Side-chain replacements in a minibinder against a Rhodospirillales HPt domain

The starting design is a helical minibinder of 75 residues, which rests its second and third helices against an HPt domain-containing protein from Rhodospirillales.

Target sequence: MPQPPPSPSEPPPANATPCDREILDMEPMLRNFGGPGPTVTMLYALFLENADELSRVLNERLALGDLDGVRLAAHSAAGAARTAGAGRVADLFGSVEEAALRGDAAVMRRDAAALDRALADVKILIARI

Starting design: MSEFKRELRKFMRKVKSPYRDGLLEEIERAYDEEDVEPAEPAVEFIAALTGLQEEAAEALRLLRARRRRVRRRRA

Folding the sequences together gives this model.
């Protein structure tokens, strides 16, 4: 009679890993407002709406070859992402801004293409609160 | 209407978002209830998230002055 397989080890409990904090560091916002609530929800929604719009503008300018337009949208979005605590999104926008300044089309396209997933990861973490 | 609310509304009119009116309502309610501790970071975050820091400056100055008065009364 075969012995049943051992139960897989239960994964460690969800915690604030360095990876999660790189996606969205919520500590400053939640501390300012005493935890989740309508104001925090609306501030994150405002950030996401603004970042989605700037990503759309960035991609439109990129398709037109308007590198100054790419740079301006990326600069604005990087600042907003830094303020929201979305460090990975901020790094991607910052990389696109720098690539536009030096005319590095390959890096611009690569890192602009990564923005949708990076923003989706932020949305996942916001939904957990 | 208070000078803070006039300056806040002047700033918030420049915020293009479906969340503008909800955020304005929350901040004004906090101000009316003398719950000024969360109102200041809310204005600061909105300004930074939208790049409208100069437009928010007078509303923030008035909030900070009121926070100091509220803290003195509660100390």
């Amino acid at each position: 009679m075969p012995q049943p397989p051992p139960s897989p080890s239960e994964p460690p409990p969800a915690n604030a890993t360095p990876c999660d904090r790189e996606i969205l560091d919520m500590e400053p916002m939640l501390r300012n407002f005493g935890g989740p609530g309508p104001t925090v929800t609306m501030l994150y929604a405002l950030f996401l709406e603004n970042a989605d719009e700037l990503s759309r503008v960035l991609n439109e300018r990129l398709a037109l070859g308007d590198l100054d337009g790419v740079r301006l949208a990326a600069h604005s979005a990087a600042g907003a992402a830094r303020t929201a605590g979305a460090g990975r999104v901020a790094d991607l926008f910052g990389s696109v801004e720098e690539a536009a300044l030096r005319g590095d089309a390959a890096v611009m396209r690569r890192d602009a293409a990564a923005l949708d997933r990076a923003l989706a990861d932020v949305k996942i973490l916001i939904a957990r609160i | 209407m208070s000078e803070f609310k006039r300056e806040l509304r002047k700033f918030m009119r420049k915020v293009k978002s479906p969340y503008r009116d909800g955020l304005l309502e929350e901040i004004e309610r906090a101000y009316d209830e003398e719950d000024v501790e969360p109102a200041e970071p809310a204005v600061e975050f909105i300004a930074a998230l939208t790049g409208l820091q100069e437009e928010a400056a007078e509303a923030l100055r008035l909030l900070r002055a009121r926070r100091r008065r509220v803290r003195r009364r509660r100390a």

On binder helix 2, Y19 and L23 gather around target M42, while S17 in the preceding loop hydrogen-bonds to target E49. Helix 3 covers a largely hydrophobic surface: binder P38, P41 and A42 meet target F33, and F45, I46, A48, L49 and T50 spread across target L43, L46, F47, A80 and T83. All structures here are modelled, and every verdict on binding is computed from them rather than measured.

1. The first candidate carries Y19K/G22V/L23F/E26L. Beforehand, Y19 touches target M42 and A45, L23 touches M42 and L43, and G22 and E26 only graze the target. It ranks far lower than the start. The binder shifts: K19 moves to target L46 and N50, V22 and L26 meet M42, F23 finds no steady partner, and the loop leaves E49. Reshaping so much of helix 2 probably changes how it can sit.

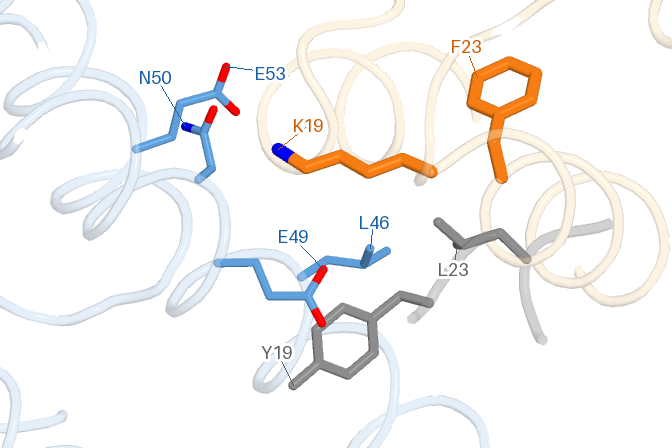
Y19K and L23F near target L46, E49, N50 and E53, with the old binder laid onto the new pose, old side chains gray, new ones orange and target residues blue. Only one of the repeated predictions is pictured each time, with dashes for its possible hydrogen bonds; the text counts only contacts that most of the models share.

2. P41A replaces a helix 3 proline that lies against target N32 and F33. The change is predicted to boost binding and becomes the running best. A41 keeps both partners, while binder F45 gains target N32 and binder L49 gains target L43. Alanine restores a backbone amide hydrogen and may let the helix settle more closely.

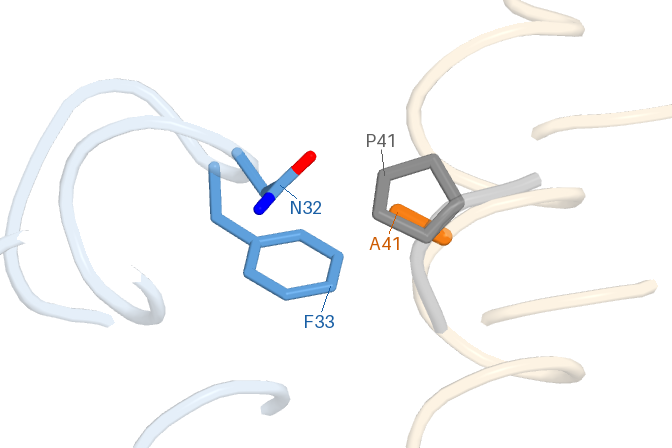
P41A beside target N32 and F33.

3. G22F puts an aromatic ring where glycine scarcely reaches target M42. Computed binding goes down. F22 contacts target P38 and M42, but helix 3 rearranges its contacts, with F45 losing target N32 and F33 and L49 losing L43. The rigid ring may gain local packing at the expense of the fit elsewhere.

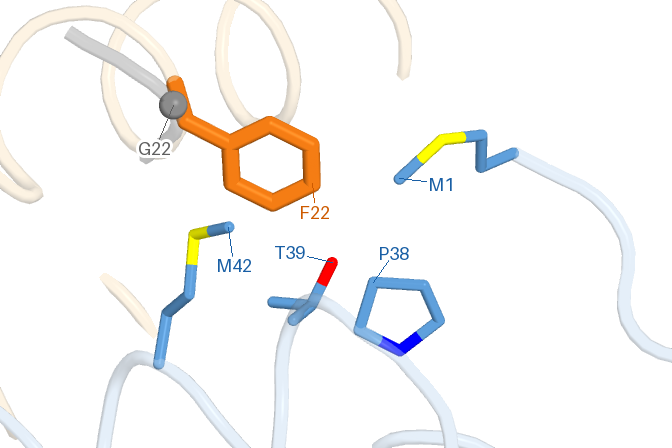
G22F with target P38, T39 and M42.

4. G22E gives the same glycine, at the margin of target M42, an acidic side chain. The ranking is essentially unchanged, and glycine stays. E22 lies against M42, while binder P38 loses target F33. A flexible side chain seems easier to accommodate here than a ring.

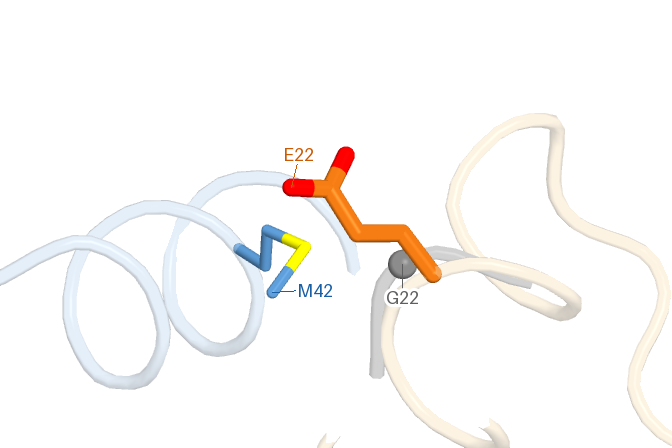
G22E beside target M42.

5. P38A/A41F alters two residues that touch target F33, with A41 also touching N32. This candidate is superior by the score, and both replacements are carried forward. A38 retains F33, F41 additionally reaches target M29, and binder E26 hydrogen-bonds to target T39. Binder F45 trades N32 and F33 for A84. The larger hydrophobic surface, the removal of another helical proline, or both could be responsible.

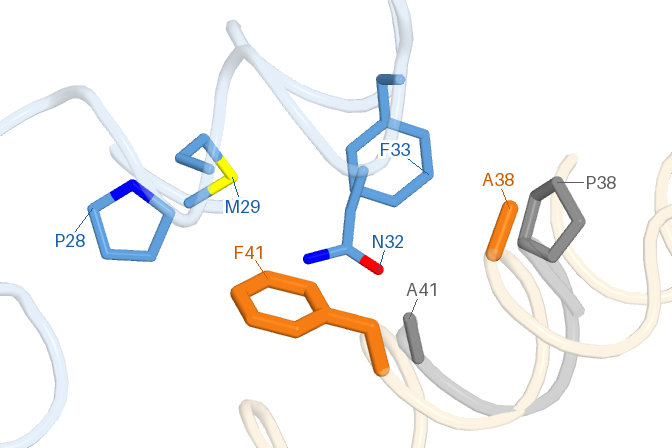
A41F and P38A with target P28, M29, N32 and F33.

6. F45M replaces the ring that sits among target M29, L43, T83 and A84. It ranks lower than the running best. M45 loses A84 but keeps the others, suggesting that a flexible methionine fills this hydrophobic site less well than a broad ring.

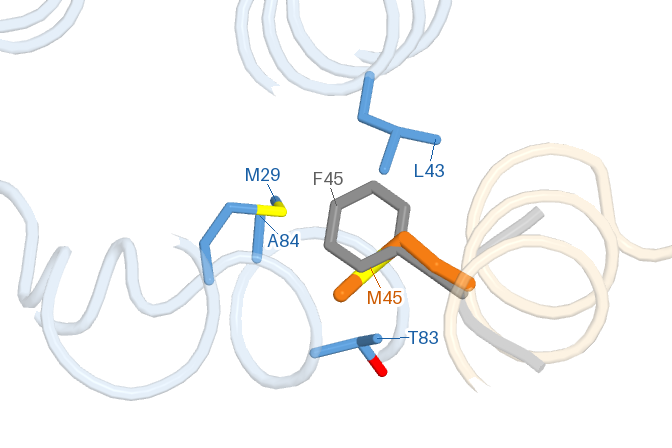
F45M among target M29, L43, T83 and A84.

7. K16R/L23W changes a loop lysine that brushes target E49 and the leucine resting on M42 and L43. Computed binding falls sharply. The binder cannot be placed reliably, so there are no contacts to explain the result. Crowding by tryptophan is a likelier cause than the conservative loop change, though the two are not separated.

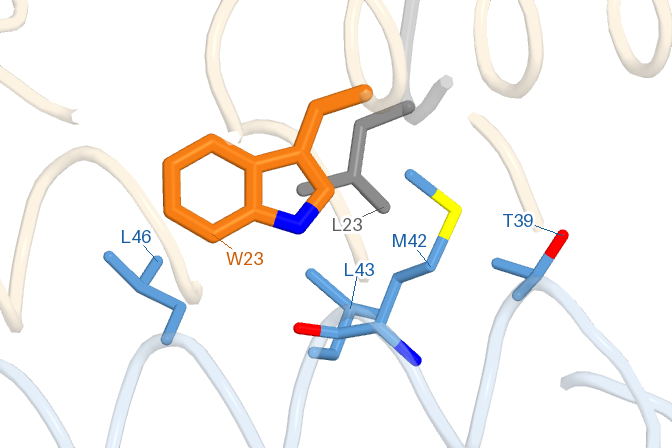
L23W with target T39, M42, L43 and L46.

8. In P18L/E26Q, the outgoing proline touches target E49 and the glutamate hydrogen-bonds to T39. The candidate ranks about level with the running best and is not retained. L18 forms a backbone hydrogen bond to E49, and Q26 keeps the T39 bond while adding target P38 and M42. Position 26 apparently does not need its charge, and the extra contacts bring no net benefit.

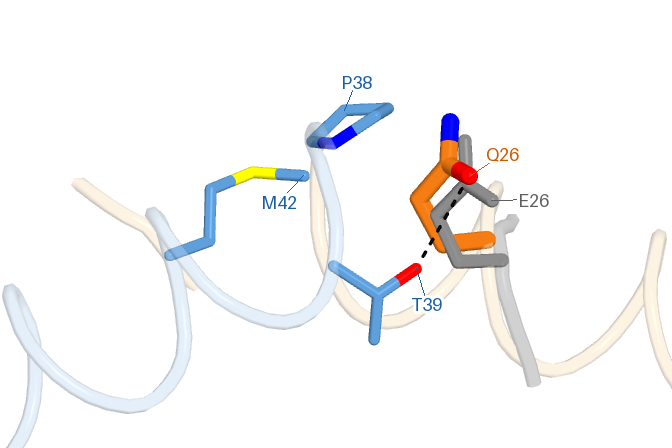
E26Q with target P38, T39 and M42.

9. Y19R/E37D/F41A/F45K removes the tyrosine on target M42 and A45, shortens a glutamate near N32, and replaces both rings adjoining M29. Computed binding holds roughly steady, so the running best stands. A41 keeps only target F33 and K45 only L43, while R19 adds a salt bridge to E49. That charge pair may offset the lost aromatic packing.

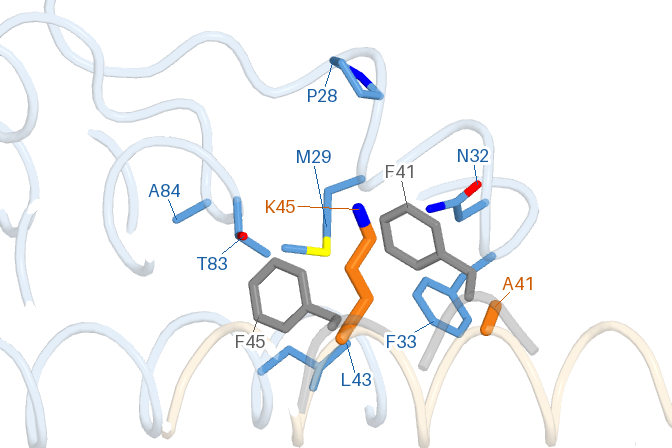
F45K and F41A with target M29, N32, F33, L43, T83 and A84.

10. Y19F/F41L takes the hydroxyl from the tyrosine on target M42 and A45, and the ring from the position touching M29, N32 and F33. The pair is predicted to diminish binding greatly. F19 keeps its partners, whereas L41 retains only F33. Since the previous candidate tolerates a similar loss at 41, the missing polar group at 19 may matter, but the contacts do not explain so large a drop.

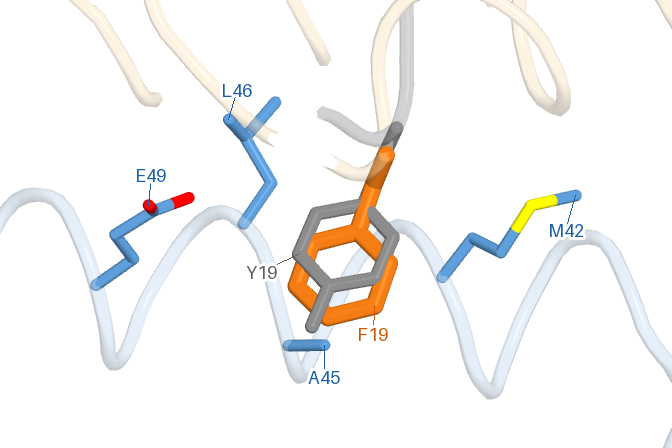
Y19F with target M42, A45, L46 and E49.

11. Next comes L23A/F41Y/A48E/L49F. In the running best, L23 touches target M42 and L43, F41 the patch around F33, A48 T83, and L49 L46, F47 and A80. The result is far inferior by the score. Y41 and F49 largely preserve the earlier contacts, but A23 and E48 hardly reach the target. Lost leucine packing at 23 and a charge beside T83 are both plausible costs.

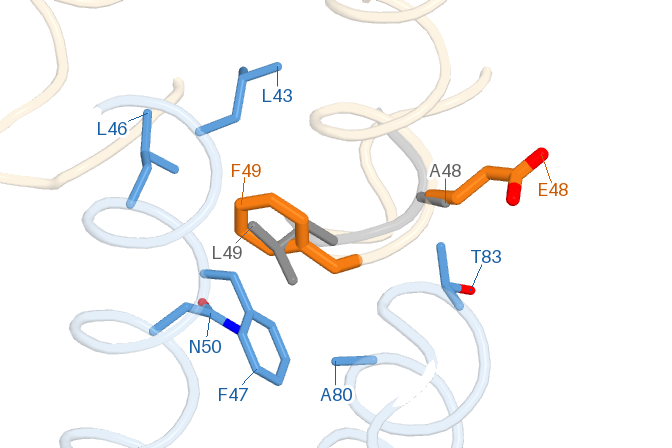
L49F and A48E with target L46, F47, N50, A80 and T83.

12. K16E/A48F reverses a charge at the fringe of target E49 and enlarges the alanine on T83. It ranks lower. E16 has no lasting contact, while F48 spreads over target G79, A80 and T83. The ring may be too bulky for close helix packing, or the acid may be unfavorable in the vicinity of E49.

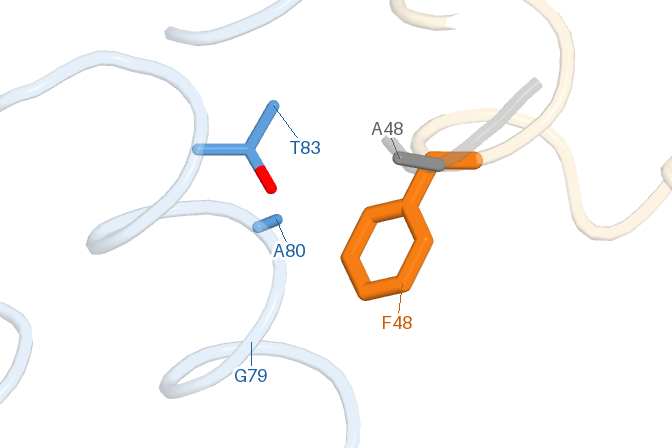
A48F with target G79, A80 and T83.

13. L23F/A38L enlarges the leucine on target M42 and L43 and the alanine on F33. Computed binding goes down steeply. Both positions keep their partners, and F23 adds target L46, so lost contacts are not the explanation. Every candidate so far that replaces L23 fares badly, which suggests a requirement for leucine's shape.

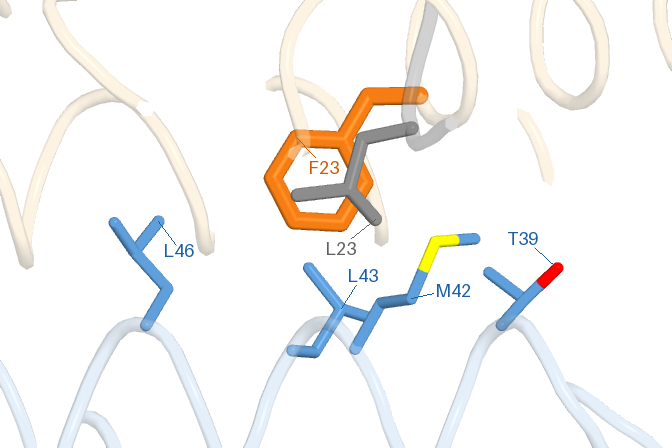
L23F with target T39, M42, L43 and L46.

14. Y19Q/F41A/L49F/R69A changes the tyrosine on target M42 and A45, the ring on M29, N32 and F33, the leucine on L46, F47 and A80, and a helix 4 arginine with no steady contact. The candidate ranks higher and becomes the running best. Q19 adds target L46 and a hydrogen bond to E49. F49 gives up a backbone bond to target N50 but extends to M29, L43, T83 and A84. A41 releases M29, and A69 remains off the interface. The ring at 49 may take over packing surrendered at 41, although its appearance in candidate 11 shows that it is no guarantee of improvement.

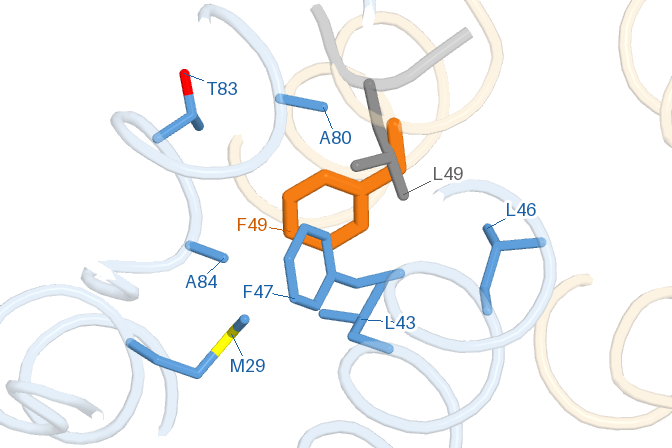
L49F among target M29, L43, L46, F47, A80, T83 and A84.

15. Q19E/E26P/A48L/F49V replaces the glutamine bonded to target E49, a glutamate now only skimming T39 and its neighbors, the alanine on T83, and the ring spanning M29 to A84. It is inferior by the score. E19 brings a like charge close to E49, V49 loses M29, L43 and A84, and L48 stays on T83. Repulsion, reduced packing and a proline within helix 2 could each contribute.

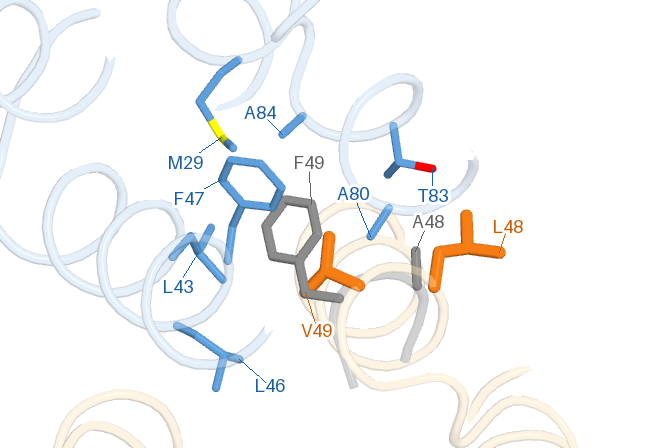
F49V and A48L among target M29, L43, L46, F47, A80, T83 and A84.

16. P18E/A42G/I46L/F49I alters the proline near target E49, the alanine on F33, the isoleucine on L43 and L46, and the same broadly packed ring. These replacements are predicted to diminish binding. E18 makes a backbone hydrogen bond to E49 but sets two acids close together. G42 nearly loses F33, binder L46 loses target L43, and I49 packs against only target L46 and F47, with a backbone bond to N50. Thinner hydrophobic coverage and repulsion probably outweigh the new bonds.

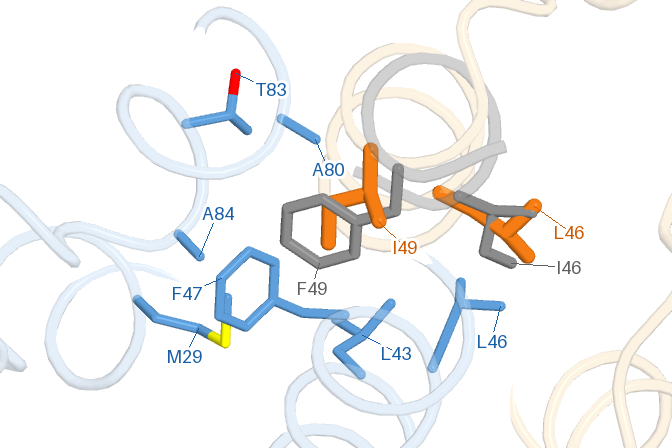
F49I and I46L among target M29, L43, L46, F47, A80, T83 and A84.

The best design overall is candidate 14, which differs from the start by Y19Q/P38A/P41A/L49F/R69A. It ranks far higher than the starting design, and its interface is predicted with confidence.

Final design: MSEFKRELRKFMRKVKSPQRDGLLEEIERAYDEEDVEAAEAAVEFIAAFTGLQEEAAEALRLLRARRRAVRRRRA

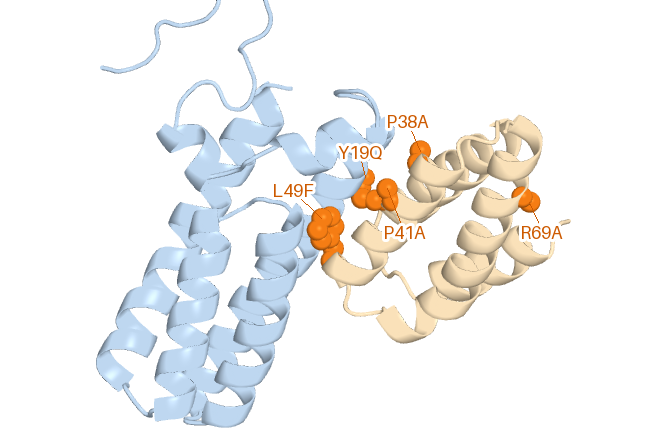
The final complex, with the target pale blue, the binder pale orange and side chains that differ from the start shown as orange spheres.

The predictions favor a binder that fills the hydrophobic surface formed by target M29, L43, L46, F47, A80, T83 and A84. Phenylalanines at binder 45 and 49, supported by I46, do this in the best design. Alanines at 38, 41 and 42 suit target F33, and at 41 alanine alone improves on proline. On helix 2, the predictions favor leucine at 23 against target M42 and L43, and a polar residue at 19, such as glutamine, that can join S17 in bonding to target E49. They disfavor phenylalanine at 22 and methionine at 45, each tested singly. On the less direct evidence of combined replacements, they also disfavor replacing L23, enlarging A48, using valine or isoleucine at 49, and placing acids near target E49.